# Side-chain replacements in a nanobody designed against a bacterial DUF3795 domain-containing protein

Target, a DUF3795 domain-containing protein (possibly a single domain of it): MDTGWLAACGLDCGPCEIRLAPADEVAARVVVDWFRSQGWLAEGEGMAQVLDRKMYCTGCLGSRETHWSADCWILTCCVDQRGHDNCAQCERFPCPRLVDWARQNEGYGAALARLQRLHAGSGMPPA

Starting nanobody, numbered sequentially like the target: DVQLVESGGGLVQPGGSLRLSCAASESIAHLGPLAWYRQGPGEQRELVAVIFGLRNTVYADSVKGRFTISRDNAKNMVYLLMSNLRPEDTAVYYCNRNRDNPWGQGTQVTVSS

Folding the sequences together gives this model.
Amino acid sequence: MDTGWLAACGLDCGPCEIRLAPADEVAARVVVDWFRSQGWLAEGEGMAQVLDRKMYCTGCLGSRETHWSADCWILTCCVDQRGHDNCAQCERFPCPRLVDWARQNEGYGAALARLQRLHAGSGMPPA
Amino acid sequence: DVQLVESGGGLVQPGGSLRLSCAASESIAHLGPLAWYRQGPGEQRELVAVIFGLRNTVYADSVKGRFTISRDNAKNMVYLLMSNLRPEDTAVYYCNRNRDNPWGQGTQVTVSS
């Protein structure tokens, strides 16, 4: 796993087609087909329009103009305000708000567990 | 699945304006794109507008320059401001995150002279 594509919240964005599409032809085809099925691209439109309209993601450490979640509080707190790469680097980890967020579904729970493993390996005391 | 509830529809004369509202059952911050679709009499449901990320928008050609999609994450709301309405804008309008998410009841907009 390339930890450079770990989201601030602990999701693994390595295999995400929305992130891969600008540089990976297979991911691009998946994304364009899906956008057309949604009506977000016209039949004759493709990756040129995706790039022009910023319909992709550059990860939590990239530009906010190209982030899939428009108003992610985890990203704002973790990266923008505190200067961390992910919440496992925070002295308050795991904060109550993040724990509450993680309970919303299994995927978010797995993301928190991933951060917990990273935090334990860092030598930082638990919060 | 996210529940989305549309409101603000009504009867309006050509050239008029309406603002549609969409309330979500969950925080919209994690939903990605948010869109308005519409379905006219005897027609298939079609895209009206979608908002990506912070401020990136796509509009159907038929509404470009007349309609504006926006989001208010603090109020957990999505809006569609419709201006210079035409009879062909008559439809049931739906708010949704994508076509795979269940549809709400929609809100009827009728543009009639």

None of these binders has been made or assayed, and all structures and binding effects are computed predictions.

## 1. V50W/N56Y

The V50W/N56Y interaction is predicted to lose much strength against the template, the best design so far and here the starting nanobody. In the template's CDR2, V50 packs against target W40 and N56 hydrogen-bonds to the backbone of target E65. The variant has no reliable pose. Either aromatic ring might crowd its site, but their effects cannot be separated.

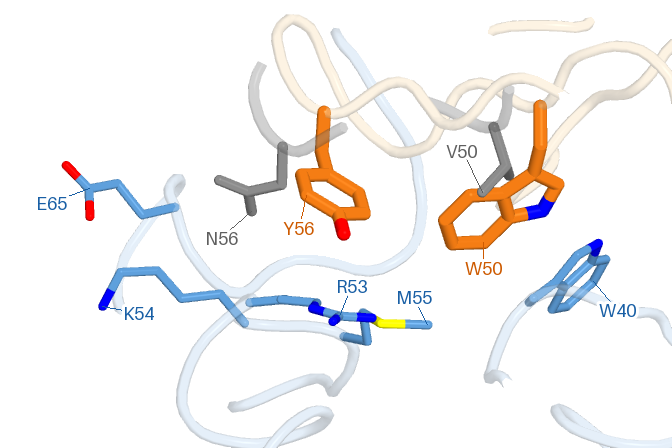
V50W/N56Y near target W40, M55 and E65, with old side chains gray, new ones orange and target residues blue. Dashes in these pictures mark polar contacts in a single prediction; the text follows the consensus of the predictions, so the two can differ.

## 2. F52T

For F52T, the prediction is greatly weakened binding relative to the template. F52, in CDR2, lies against target W40, M55 and W68, whereas the threonine variant cannot be placed with confidence. A small polar side chain probably cannot cover this hydrophobic cluster.

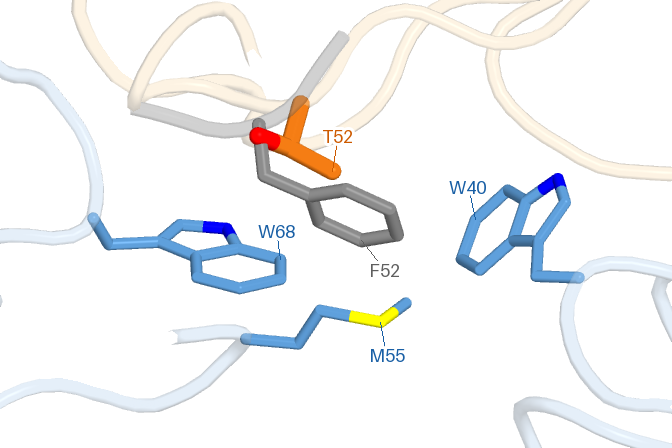
F52T with target W40, M55 and W68.

## 3. G53A

Predicted affinity following G53A decreases from that of the template. This CDR2 glycine only grazes target H67, W68 and A70, while alanine packs against target S69 and A70. Binder A29 and L31 also gain backbone hydrogen bonds to target A70, and binder L54 meets target R64. These added contacts leave the decline unexplained.

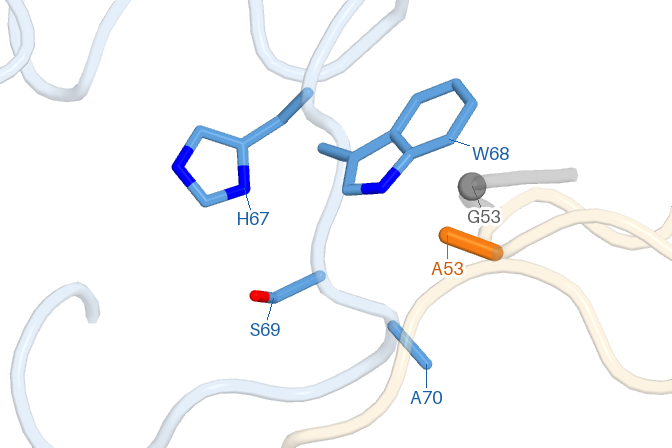
G53A with target H67, W68, S69 and A70.

## 4. R97G/R99W

With R97G/R99W, the complex is expected to be far less stable than the template's. In CDR3, R97 brushes target W40, and R99 rests against target Q38 and hydrogen-bonds to it through its own backbone. No dependable pose emerges. Glycine may loosen the loop, or a rigid indole may fit poorly beside Q38.

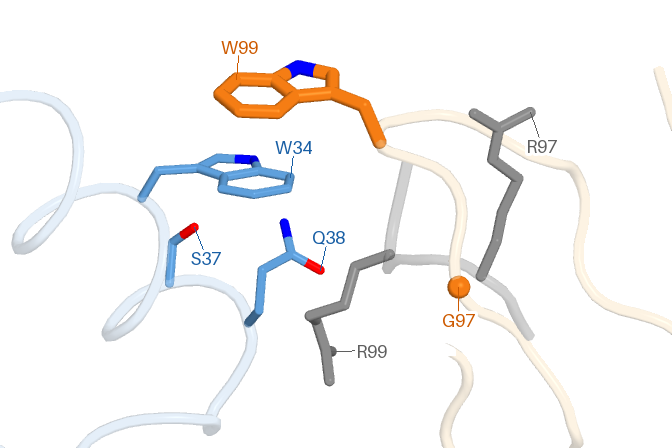
R97G/R99W overlaid on the template pose, near target W34, S37 and Q38.

## 5. G53D

The G53D variant is predicted to lose much of the template's affinity. Glycine's light contacts with target H67, W68 and A70 give way to an uncertain pose. A carboxylate here may be costly to desolvate, or repelled by nearby target D71.

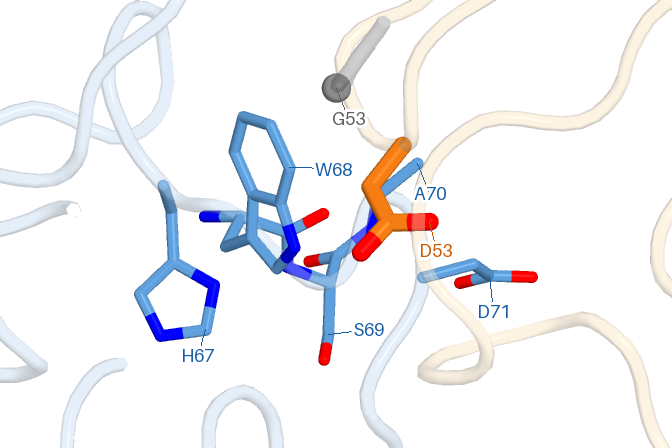
G53D overlaid on the template pose, beside target H67 to D71.

## 6. V58L/R99K

The modelled V58L/R99K interaction loses strength against the template. In CDR2, V58 skims target W40 and R53, and leucine packs against W40. Binder K99 preserves arginine's contacts with target Q38, but framework L47 loses its packing on target G39. The larger leucine may disturb this neighbouring contact, although neither replacement is isolated.

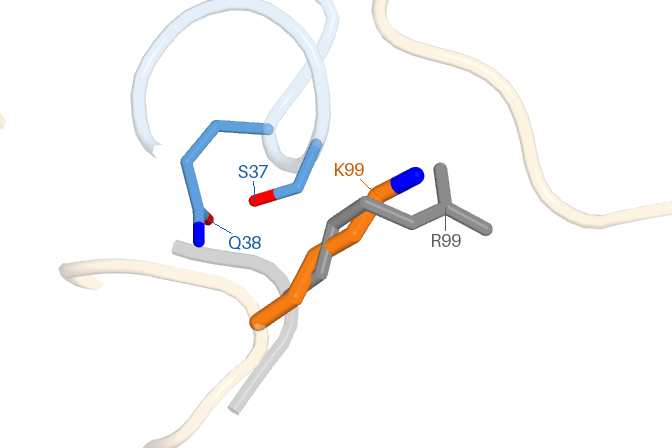
R99K with target S37 and Q38.

## 7. F52G

Binding of F52G is computed to be much weaker than that of the template. Glycine removes the ring that bridges target W40, M55 and W68, and no convincing pose remains. Together with F52T, this suggests that hydrophobic bulk here anchors the binder.

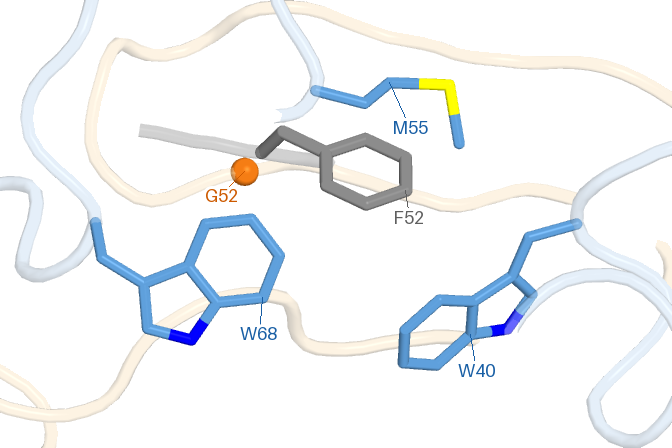
F52G overlaid on the template pose, with target W40, M55 and W68.

## 8. G53A/N56R

After G53A/N56R, predicted affinity falls far below the template's. The template's G53 lightly touches target H67, W68 and A70, and its N56 bonds to the target E65 backbone; the variant's placement is unresolved. G53A alone costs less, so the long, charged arginine probably adds to the penalty, perhaps by disrupting that bond.

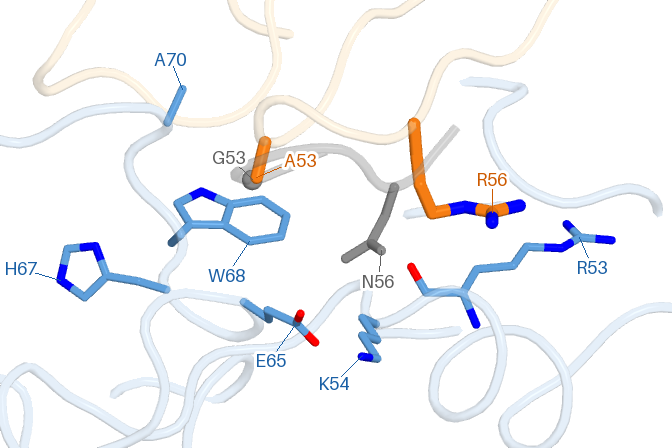
G53A/N56R near target E65, H67, W68 and A70.

## 9. E26D/A29S

If the binder acquires E26D/A29S, the complex is expected to be more stable than the template's. In CDR1, E26 has no persistent contact, and D26 just reaches target Q104. A29 packs against target D71, whereas S29 forms a backbone-to-backbone hydrogen bond with target C72 and also bonds to the target W73 backbone. Binder D1 gains a backbone bond with target Q104, and framework Y37 an additional bond to target Q38.

Serine's small hydroxyl plausibly suits the exposed backbone, though credit cannot be divided between the replacements. Both are carried into the new template.

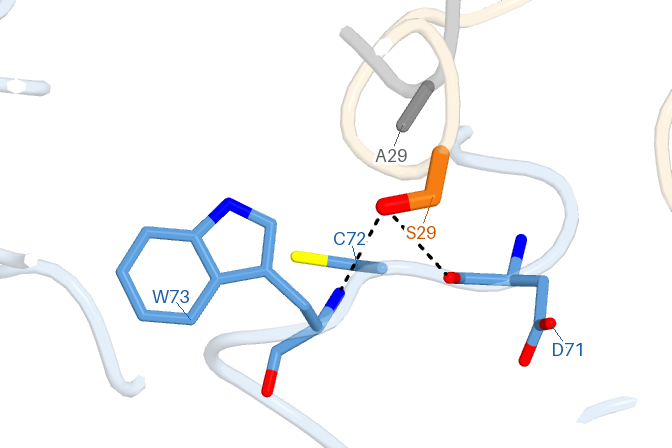
A29S with target D71, C72 and W73.

## 10. L31F/F52R

The L31F/F52R variant is predicted to bind far less tightly than the updated template. L31, in CDR1, is in marginal contact with target W68, S69 and Y108, and F52 covers target W40, M55 and W68. The variant lacks a reliable pose. Placing a charge in the hydrophobic cluster is a likely cause, but F31 may contribute.

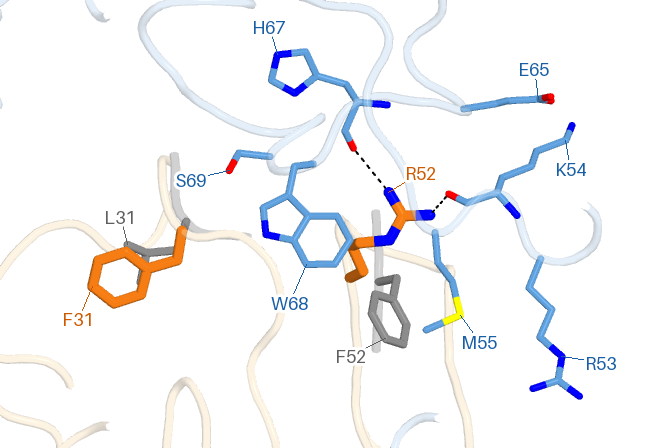
L31F/F52R near target M55, H67, W68 and S69.

## 11. S27N/G53F

The S27N/G53F interaction is expected to lose considerable strength against the template. S27, in CDR1, grazes target W73, and G53 grazes target A70. The new contacts cannot be assigned with confidence. A phenyl ring may be too large for position 53, while the role of N27 is unknown.

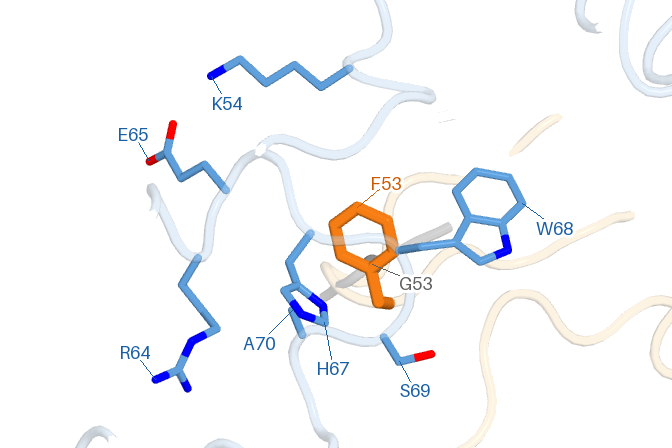
G53F near target H67, W68, S69 and A70.

## 12. L31Q/F52V

For L31Q/F52V, computed binding is weakened relative to the template. Binder Q31 exchanges leucine's faint contacts with target W68, S69 and Y108 for a backbone-to-backbone bond with target A70. Binder V52 still packs against target M55 and W68 but no longer against W40. Valine seems to preserve part of the hydrophobic anchor while lacking phenylalanine's reach, although Q31 may also affect the result.

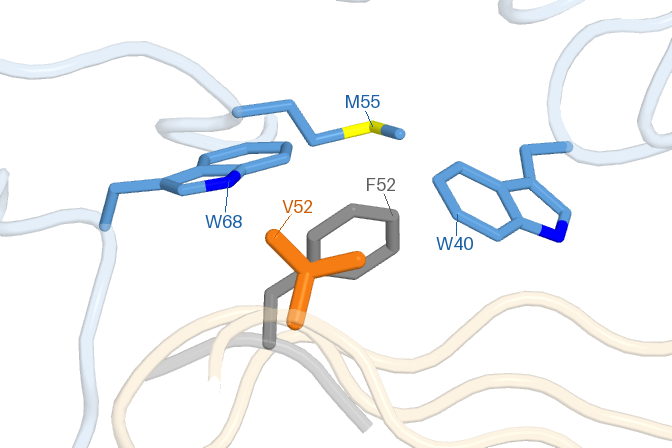
F52V with target W40, M55 and W68.

## 13. G53V/R99H

Modelled affinity following G53V/R99H drops sharply from the template's. There, G53 brushes target A70, while R99 bonds to the target S37 backbone and keeps its contacts with target Q38. The variant yields no trustworthy pose. Branched valine may strain CDR2, or histidine may be too short to stand in for arginine.

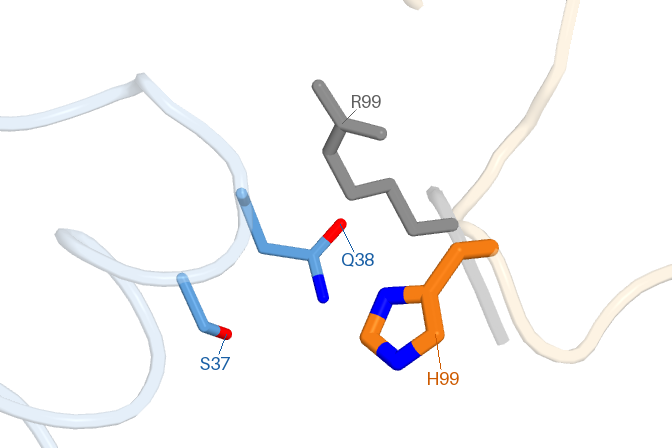
R99H overlaid on the template pose, with target S37 and Q38.

## 14. L54P/R99K

With L54P/R99K, the complex is predicted to be more stable than the template's. In CDR2, L54 only skims target A70 and D71, whereas proline packs against A70 and may stiffen the loop. Binder K99 retains the contacts with target Q38 but lacks arginine's bond to target S37. R99K also occurs in the weaker variant 6, which points to proline as the helpful change without proving it. The template takes on both.

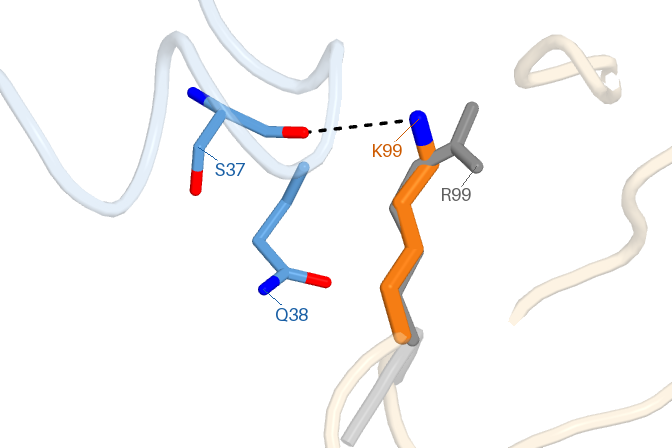
R99K with target S37 and Q38.

## 15. G53N

The G53N variant is expected to gain affinity over the template. Glycine now just touches target W68, while asparagine packs against target S69 and D71, and framework N73 regains a hydrogen bond to D71. A neutral amide may suit this polar loop better than a methyl or carboxylate, although those were tried on an earlier template. G53N is carried forward.

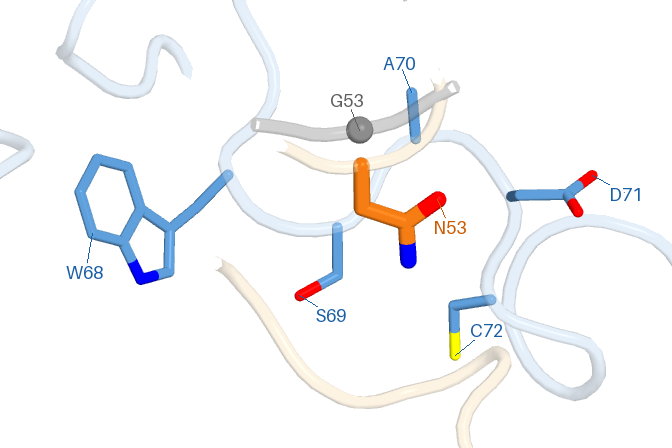
G53N with target W68 to C72.

## 16. N98S

The N98S interaction is predicted to keep about the strength of the template. In CDR3, N98 packs against target W34 and W40, while the shorter serine only grazes them and target Q38. Close packing here therefore appears dispensable. The template retains N98.

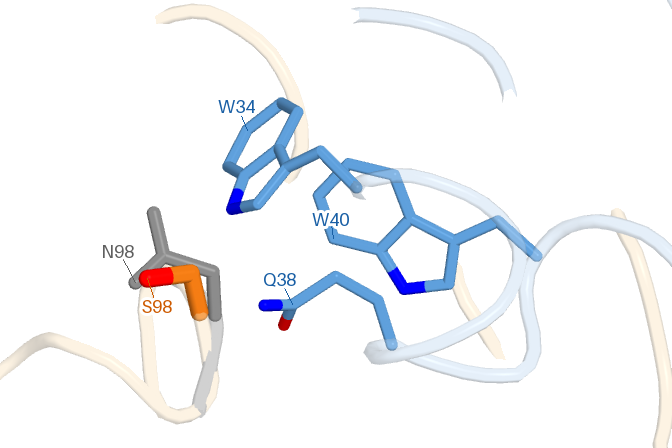
N98S with target W34, Q38 and W40.

## Final design and target preferences

The best design is variant 15, carrying E26D/A29S/G53N/L54P/R99K. Its interface is modelled with confidence, and it is predicted to bind far better than the starting nanobody.

Final sequence: DVQLVESGGGLVQPGGSLRLSCAASDSISHLGPLAWYRQGPGEQRELVAVIFNPRNTVYADSVKGRFTISRDNAKNMVYLLMSNLRPEDTAVYYCNRNKDNPWGQGTQVTVSS

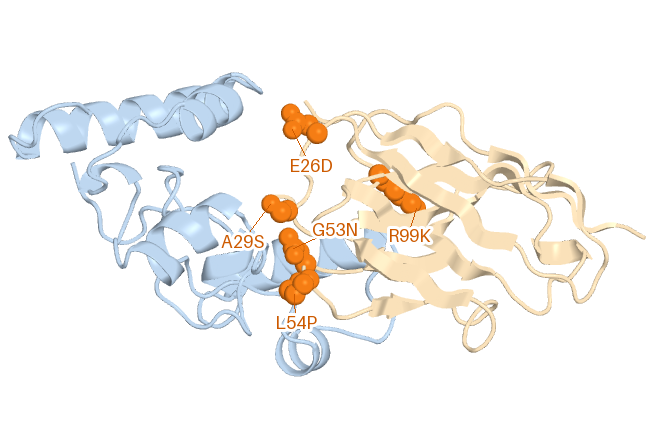
The final complex, with the target pale blue, the binder pale orange and side chains that differ from the start as orange spheres.

The predictions favor hydrophobic cover of target W40, M55 and W68, centred on phenylalanine at binder position 52, with P33, L47, V50 and V58 also packing against W40. Along target S69 to W73, they favor compact polar residues, serine at binder position 29 and asparagine at 53, together with proline at 54. These accompany backbone hydrogen bonds from CDR1 and the packing of binder H30 against target C72, W101 and Y108. Target S37 and Q38 accept a long, flexible arginine or lysine at binder position 99, while framework Y37 bonds to target Q38 and W40. Binder position 98 tolerates serine.

The predictions argue against shrinking F52 and against alanine or aspartate at binder position 53. Less certainly, since these occur only in pairs, they disfavor charge at 52, larger hydrophobic residues at 50, 53 or 58, large side chains at 56 and aromatic rings at 99.